The target is the tail terminator from Rhodobacterales.

Target sequence: MADAADAVVNEVVSVAQSLGLPVEIDRPYDFDEEELPLVVVHTQDEELIDEEGMPREAWDVTWRIAPVIEVWVRADDPLTIRSTLSGHWSTLRTAIRDSNILSLVRGGSRPGLVKKKEEIEGRPGLAGFSVEIECEIERD

Starting binder sequence: GVKDNNALVITNEDDGVDVLMVADADSSDGVKEVKLNLDITPGKDGYFYVVAEVKDEDGNITKIEEKLPPDFDVKDPDEISDLSKEIIKQAQ

The predicted pose of the binder on its target:
């Protein structure tokens, strides 16, 4: 489990770093506008898929991982917020397409699913989006 | 045809979809790897449009563009997968 999941998470961090902005890993929502722009990668919570009732010796099963990239910017110029976030998404999208994520993703017949979420709940003065990279991987 | 593949499906702000796929495809010399970059985007006319590039092992790139039928469901992974495989066949 660790090797395949660690490899995907590391590649996602590399993707996040392509923005050229400060990147922090697993940082809770405790920052404010003076620390922006900021990218946060969340690496938590791996889930075992459909393994109810399996023998212990058959733990080479499918796991779901879903690292998230959050991009936060100051929301102090409403005329440029949309174009700024759109530019960051364009860069991330390109980096995901050029990354090794596809070569690392293994699991059944299900494709990896990358979801951009346009709204992030936050305090006034902050704006951003998140990208969830949902992958299924197999462990031996 | 297409025998085996790995894919990423990327959803965009405008209800568009990007597909990145690596697949094993039949050729005259056996099974060969191809890479697909496919963009599905909504047009102003309410139809979805495809722009795709298929790159073979020799680095040759085939571009395919088409207008999707009005009943194509961009949210159905099976329809996206079938479209992607058909485009690879067309590129051969």
């Amino acid at each position: 489990m660790a090797d395949a999941a660690d490899a995907v998470v590391n590649e996602v961090v590399s993707v996040a770093q392509s923005l050229g902005l400060p990147v922090e890993i697993d940082r809770p929502y405790d920052f404010d506008e003076e620390e922006l722009p900021l990218v946060v990668v969340h690496t938590q919570d791996e889930e075992l898929i459909d393994e109810e009732g399996m023998p212990r010796e058959a733990w080479d099963v499918t796991w779901r991982i879903a690292p998230v990239i959050e991009v936060w910017v100051r929301a102090d110029d409403p005329l440029t917020i949309r174009s700024t976030l759109s530019g960051h998404w364009s860069t991330l999208r390109t980096a995901i397409r050029d990354s090794n994520i596809l070569s690392l993703v293994r699991g059944g017949s299900r494709p990896g699913l990358v979801k951009k979420k346009e709204e992030i709940e936050g305090r006034p003065g902050l704006a951003g989006f998140s990208v969830e990279i949902e992958c299924e991987i197999e462990r031996d | 045809g297409v025998k085996d593949n790995n894919a990423l499906v990327i959803t965009n702000e405008d209800d568009g979809v990007d597909v990145l796929m690596v697949a094993d495809a039949d050729s005259s010399d056996g099974v060969k790897e191809v890479k697909l970059n496919l963009d599905i985007t909504p047009g102003k006319d309410g139809y979805f449009y495809v722009v795709a590039e298929v790159k073979d092992e020799d680095g040759n790139i085939t571009k395919i563009e088409e207008k999707l039928p009005p009943d194509f469901d961009v949210k159905d992974p099976d329809e996206i997968s079938d479209l992607s495989k058909e485009i690879i066949k067309q590129a051969q």

Every structure and binding outcome described here is a computed prediction rather than a measurement.

Does p.Leu20Tyr leave the target bound more firmly than the starting design, our first parent, does? No, far less firmly, according to the prediction. Leu20, on the binder's second strand, rests against the target's helical Arg97, and with tyrosine there the model finds no convincing way to dock the binder. Leucine can lie along the hydrocarbon stem of an arginine, where a larger, rigid ring may not fit.

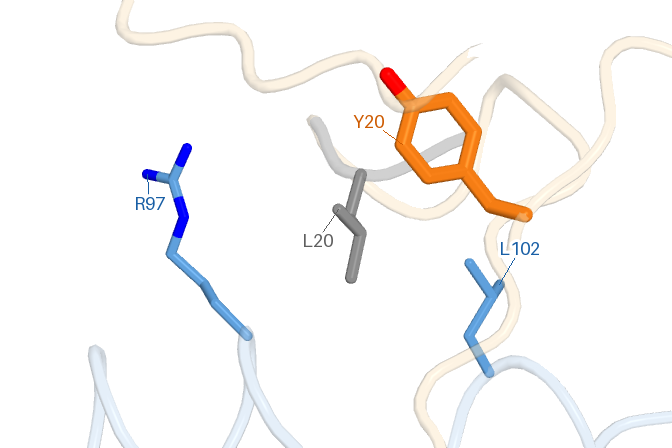
The p.Leu20Tyr variant is laid onto the parent's pose, with the old side chain in gray, the new one in orange, and target Arg97 and Leu102 in blue. Only one of the repeated predictions is pictured each time, with dashes for its possible hydrogen bonds; the text counts only contacts that most of the models share.

Is the p.Val9Thr variant worth synthesizing if the goal is tighter binding? No, it is predicted to bind much worse. Val9, on the binder's first strand, touches target Pro111 and Leu113 and makes backbone hydrogen bonds with target Gly112 and Val114. The variant has no reliable pose. Threonine has nearly valine's shape but trades a methyl for a hydroxyl, which suggests that this spot needs a nonpolar surface.

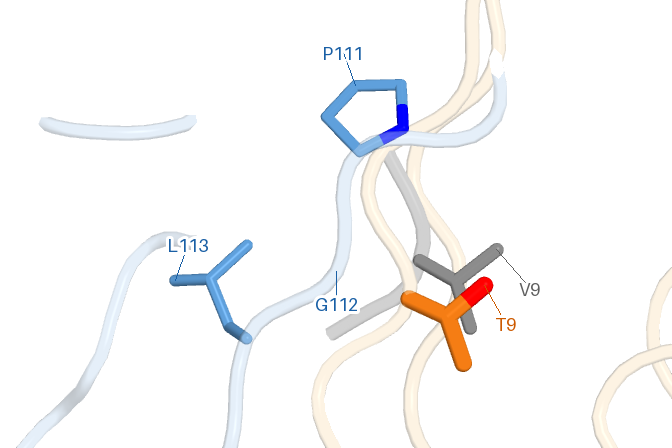
A close-up shows p.Val9Thr with target Pro111, Gly112 and Leu113.

Would the p.Glu13Trp variant outcompete the parent for the target? No, it is expected to lose badly. The binder's loop residue Glu13 sits near target Glu118, so removing its negative charge might seem helpful. Yet with tryptophan, the binder's placement becomes uncertain. The contacts don't explain why, though the bulky ring may cost more than any relief from repulsion returns.

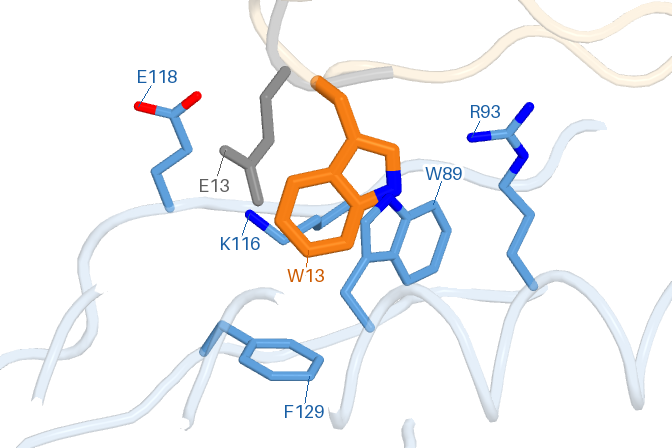
Overlaid on the parent's pose, p.Glu13Trp appears with target Trp89, Lys116 and Glu118.

If you tried p.Ala7Asp in the binder, what would you anticipate? A steep decline in predicted binding. Ala7, on the first strand, lies against target Pro111 and pairs its backbone with target Gly112. No trustworthy complex emerges with aspartate. A proline ring offers nothing to balance a charge, and aspartate tends to be a poor strand former, so either could be responsible.

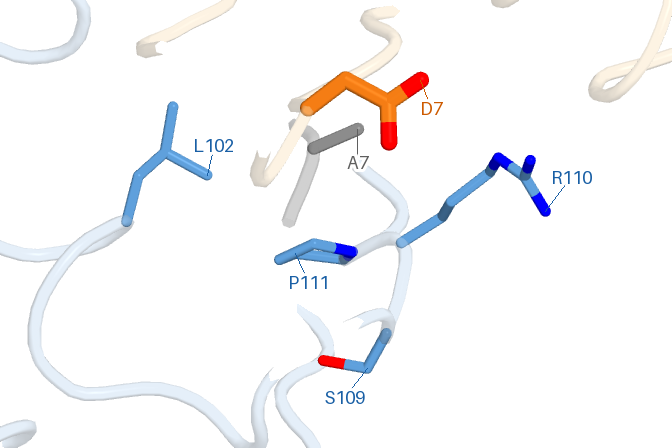
The p.Ala7Asp change is drawn with target Leu102, Ser109, Arg110 and Pro111.

Does p.Asn12Asp give a firmer hold on the target than the parent has? Yes, the modelled hold is firmer. At the end of the binder's first strand, Asn12 only grazes target Trp89, whereas Asp12 settles against it and forms a hydrogen bond. The two side chains are similar in size, but a carboxylate is a stronger acceptor for the tryptophan's ring NH, which may explain the gain. This variant becomes the parent.

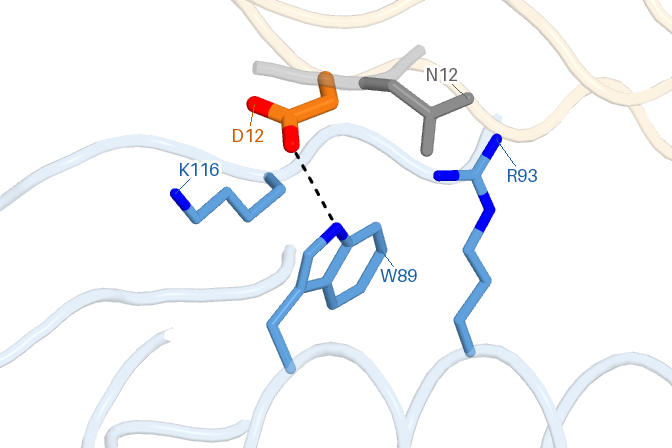
A close-up shows p.Asn12Asp with target Trp89, Arg93 and Lys116.

Would p.Leu8Gln be worth making in this new parent? No, its computed binding is far weaker. Leu8, in the middle of the binder's first strand, contacts target Ile101, Leu102 and Gly112. With glutamine, the model cannot settle on a bound arrangement. A polar amide probably gives up its water in this greasy patch without finding good hydrogen bonds in return.

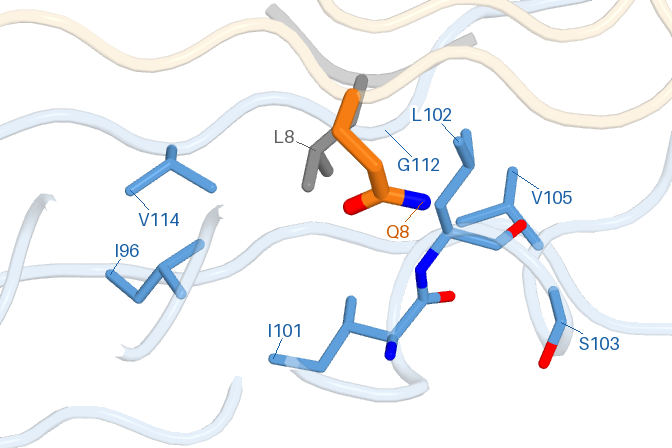
The p.Leu8Gln variant is superimposed on the parent's pose, with target Ile101, Leu102, Gly112 and Val114.

In a contest for the target, would p.Asp4Tyr beat the parent? No, it is predicted to lose by a wide margin. Asp4, early in the binder's first strand, just brushes the target's loop at Gly107 and Gly108. The tyrosine variant cannot be placed with confidence. So faint a contact hardly explains so large a loss, although the ring may be too big to sit beside the loop.

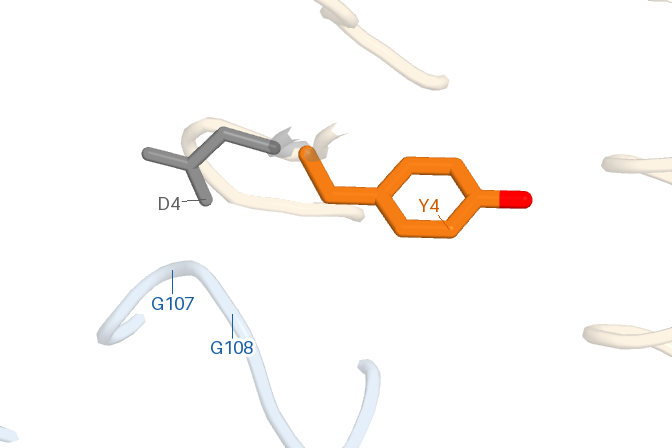
Laid onto the parent's pose, p.Asp4Tyr is shown with target Gly107 and Gly108.

What would you expect p.Ala7Tyr to do to binding? The prediction is a large decline. Tyr7 keeps alanine's contact with target Pro111 and its backbone bond to target Gly112. Elsewhere, binder Val22 gains contact with target Leu102, while binder Asp12 stops packing against target Trp89. The ring may shift how the binder sits, though these modest differences don't fully explain the drop. With both aspartate and tyrosine faring poorly, position 7 seems to prefer something small.

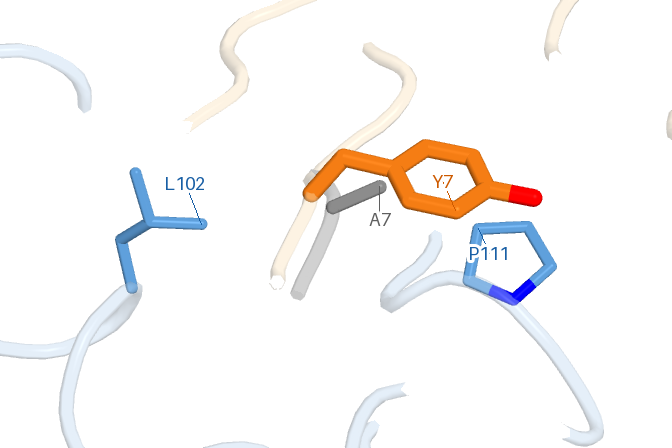
The p.Ala7Tyr change is drawn with target Leu102 and Pro111.

Is the target held more tightly with p.Leu8Ile than with the parent? No, much less tightly in the model. Binder Leu8 nestles against target Ile101, Leu102 and Gly112, but its isomer yields no dependable pose. Isoleucine is similarly hydrophobic and branches closer to the backbone, so shape appears to matter here as well as greasiness.

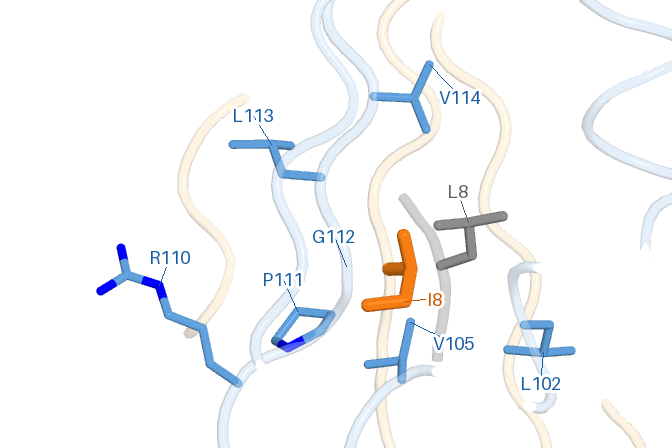
An overlay on the parent's pose shows p.Leu8Ile with target Leu102, Val105, Gly112 and Val114.

Should p.Leu8Phe go on the synthesis list for tighter binding? No, it is expected to bind far worse. Phenylalanine brings a broad, flat ring to where binder Leu8 meets target Ile101, Leu102 and Gly112, and the docking becomes unreliable. Taken with glutamine and isoleucine, this points to a nonpolar site closely matched to leucine's size and branching.

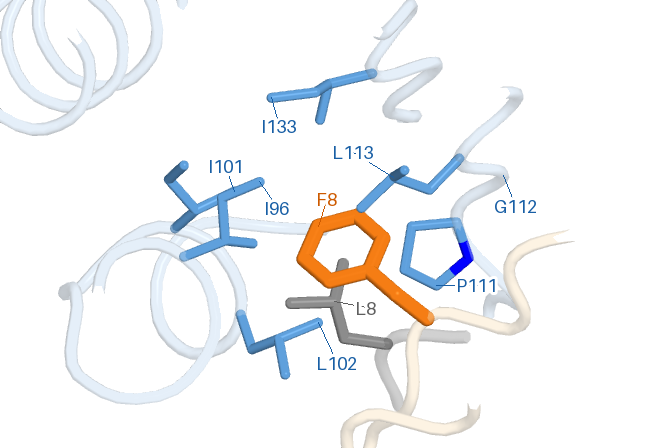
A close-up shows p.Leu8Phe with target Ile96, Ile101, Leu102 and Gly112.

Could the p.Leu20Glu variant win the target away from the parent? No, the prediction puts it far behind. Binder Leu20 leans on target Arg97, so a glutamate might conceivably form a salt bridge, but no credible complex results. That arginine already pairs with binder Asp18 and Asp39 in the starting design. It may benefit more from leucine's compact, nonpolar cover than from another acid or a tyrosine ring.

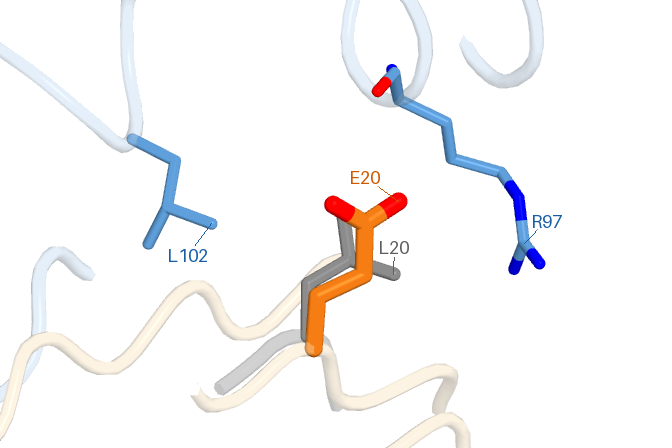
The p.Leu20Glu variant is laid onto the parent's pose beside target Arg97 and Leu102.

How would binding respond to p.Ile10Val? It falls sharply in the calculation. From the binder's first strand, Ile10 reaches Trp89 and Ile96 on a target helix and Val114 on a target strand. Valine is only one carbon smaller and suits strands well, yet it leaves the binding mode unresolved. Isoleucine's extra reach may be what fills the space between helix and strand.

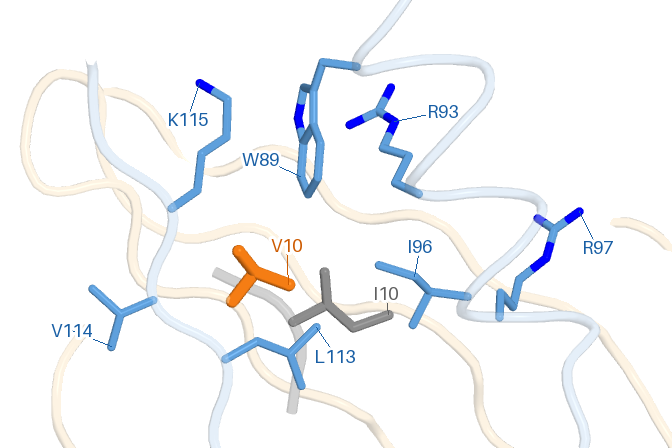
The p.Ile10Val change appears with target Trp89, Ile96 and Val114.

Does p.Asp4Val make the binder grip more firmly than the parent? Yes, the predicted grip is firmer. Val4 sits against target Gly107, which aspartate only skimmed. Binder Asn5 also gains a backbone hydrogen bond to that glycine, and binder Asn6 and Leu20 pick up packing against target Leu102. Valine favors an extended backbone and is much smaller than tyrosine, so it may lengthen the strand pairing without crowding the loop. The parent now carries both p.Asn12Asp and p.Asp4Val.

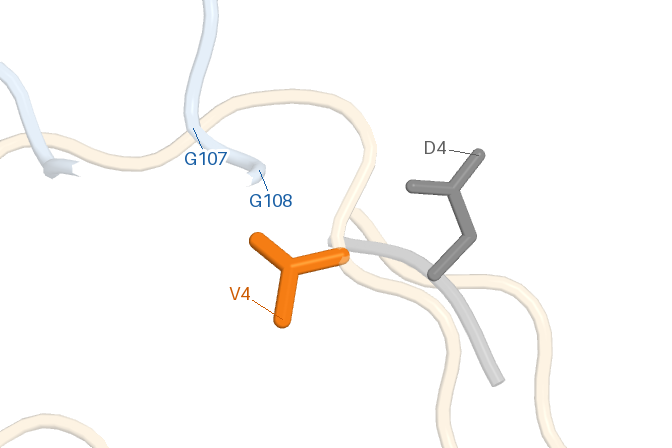
A close-up shows p.Asp4Val with target Gly107 and Gly108.

Is p.Asp12Tyr worth ordering if you want a tighter binder? No, its predicted binding is much poorer. In the current parent, Asp12 hydrogen bonds to target Trp89 and fits against both that residue and target Lys116. With tyrosine, the model no longer finds a well-defined complex. The space between these large target side chains probably suits a short residue better than an aromatic one.

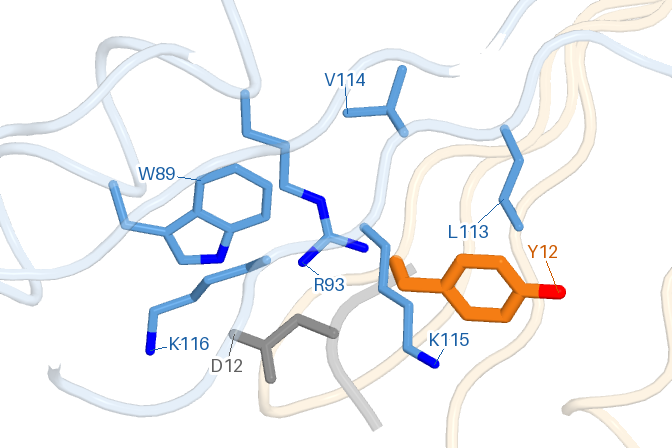
Superimposed on the parent's pose, p.Asp12Tyr is drawn with target Trp89, Arg93 and Lys116.

Would p.Ile10Asp come out ahead of the parent in competition for the target? No, it is expected to trail far behind. The change puts a short, charged side chain where binder Ile10 meets target Trp89, Ile96 and Val114, and no convincing pose remains. As with valine, lost hydrophobic packing is a likely cause, here perhaps compounded by the cost of burying a charge.

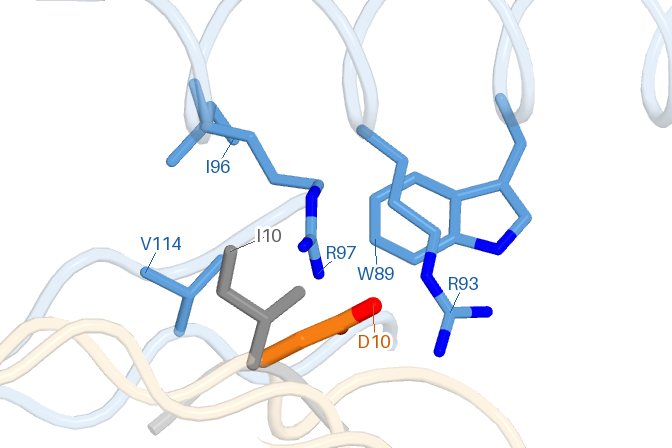
An overlay on the parent's pose shows p.Ile10Asp with target Trp89, Ile96 and Val114.

What outcome would you anticipate from p.Asn6Trp? A large drop in modelled binding. Asn6, on the binder's first strand, hydrogen bonds to the target backbone at Leu102 and Val105 and also lies against Leu102. The tryptophan variant has no clear docking position. A small amide can reach exposed backbone groups in a way that a bulky indole probably cannot reproduce.

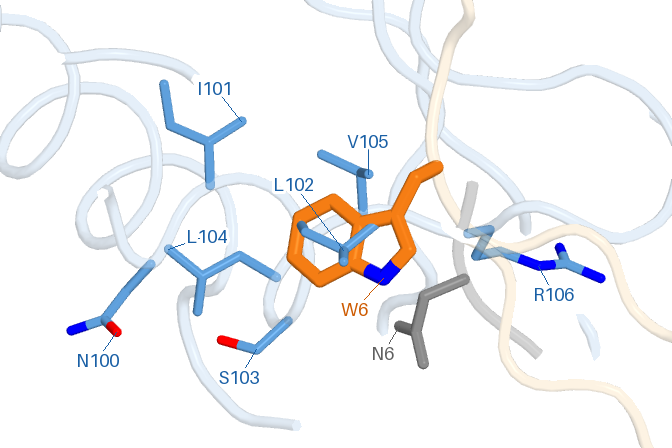
The p.Asn6Trp variant is laid onto the parent's pose, with target Leu102, Ser103, Val105 and Arg106.

Does p.Gly16Asn leave the target more firmly bound than the parent does? Yes, more firmly, the model predicts. Gly16, on the binder's second strand, hydrogen bonds through its backbone to target Arg93, while Asn16 makes no consistent target contact. Elsewhere, binder Glu13 gains packing and a salt bridge with target Lys116, binder Val9 loses contact with target Leu113, and binder Asp12 loses its hydrogen bond to target Trp89. The benefit seems indirect, perhaps from reshaping the turn that holds Glu13, but the contacts don't settle it. The change is kept.

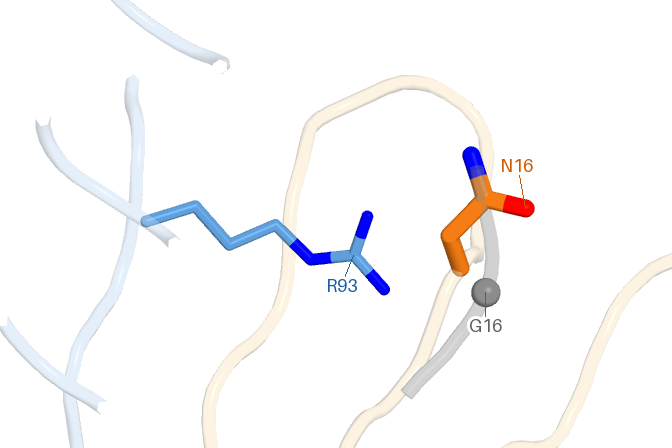
A close-up shows p.Gly16Asn with target Arg93.

The best design in the series combines p.Asp4Val, p.Asn12Asp and p.Gly16Asn. It ranks far above the start in predicted binding, and its interface is modelled with confidence.

Final binder sequence: GVKVNNALVITDEDDNVDVLMVADADSSDGVKEVKLNLDITPGKDGYFYVVAEVKDEDGNITKIEEKLPPDFDVKDPDEISDLSKEIIKQAQ

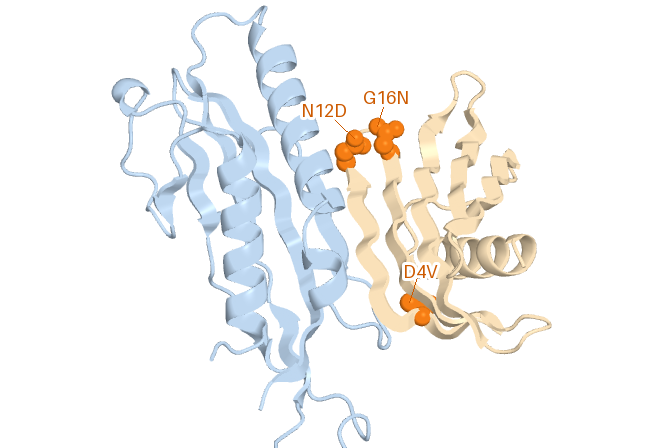
The whole final complex shows the target in pale blue and the binder in pale orange, with side chains that differ from the start as orange spheres.

For this target, the predictions favor a binder whose first strand pairs with the target's backbone. Binder Asn5, Ala7, Val9 and Thr11 supply backbone hydrogen bonds along target Gly107, Gly112, Val114 and Lys116. The side chains on that strand appear to need a close fit: a small alanine at 7 and a nonpolar valine at 9 against target Pro111, leucine at 8 against target Ile101 and Val114, and isoleucine at 10 among target Trp89, Ile96 and Val114. Asparagine suits position 6, where it bonds to the target's backbone. Valine is preferred at 4, possibly for its effect on the strand, since it is not among the final design's steady contacts.

Around this core, the predictions favor acids facing the target's basic residues. Binder Glu13 pairs with target Lys116, Asp18 with target Arg93 and Arg97, and Asp39 with target Arg97, which also takes a hydrogen bond from binder Asn37. A short aspartate at 12 fits beside target Trp89 and Lys116, leucine at 20 covers target Arg97 and Leu102, and asparagine at 16 seems to help indirectly.

The predictions argue against large aromatic rings at binder positions 4, 6, 7, 8, 12, 13 and 20, and against polar or acidic replacements at 7 through 10 and at 20. Even conservative changes at 8, 9 and 10 carry a large predicted cost, so the exact shape and nonpolar character of those side chains are worth preserving.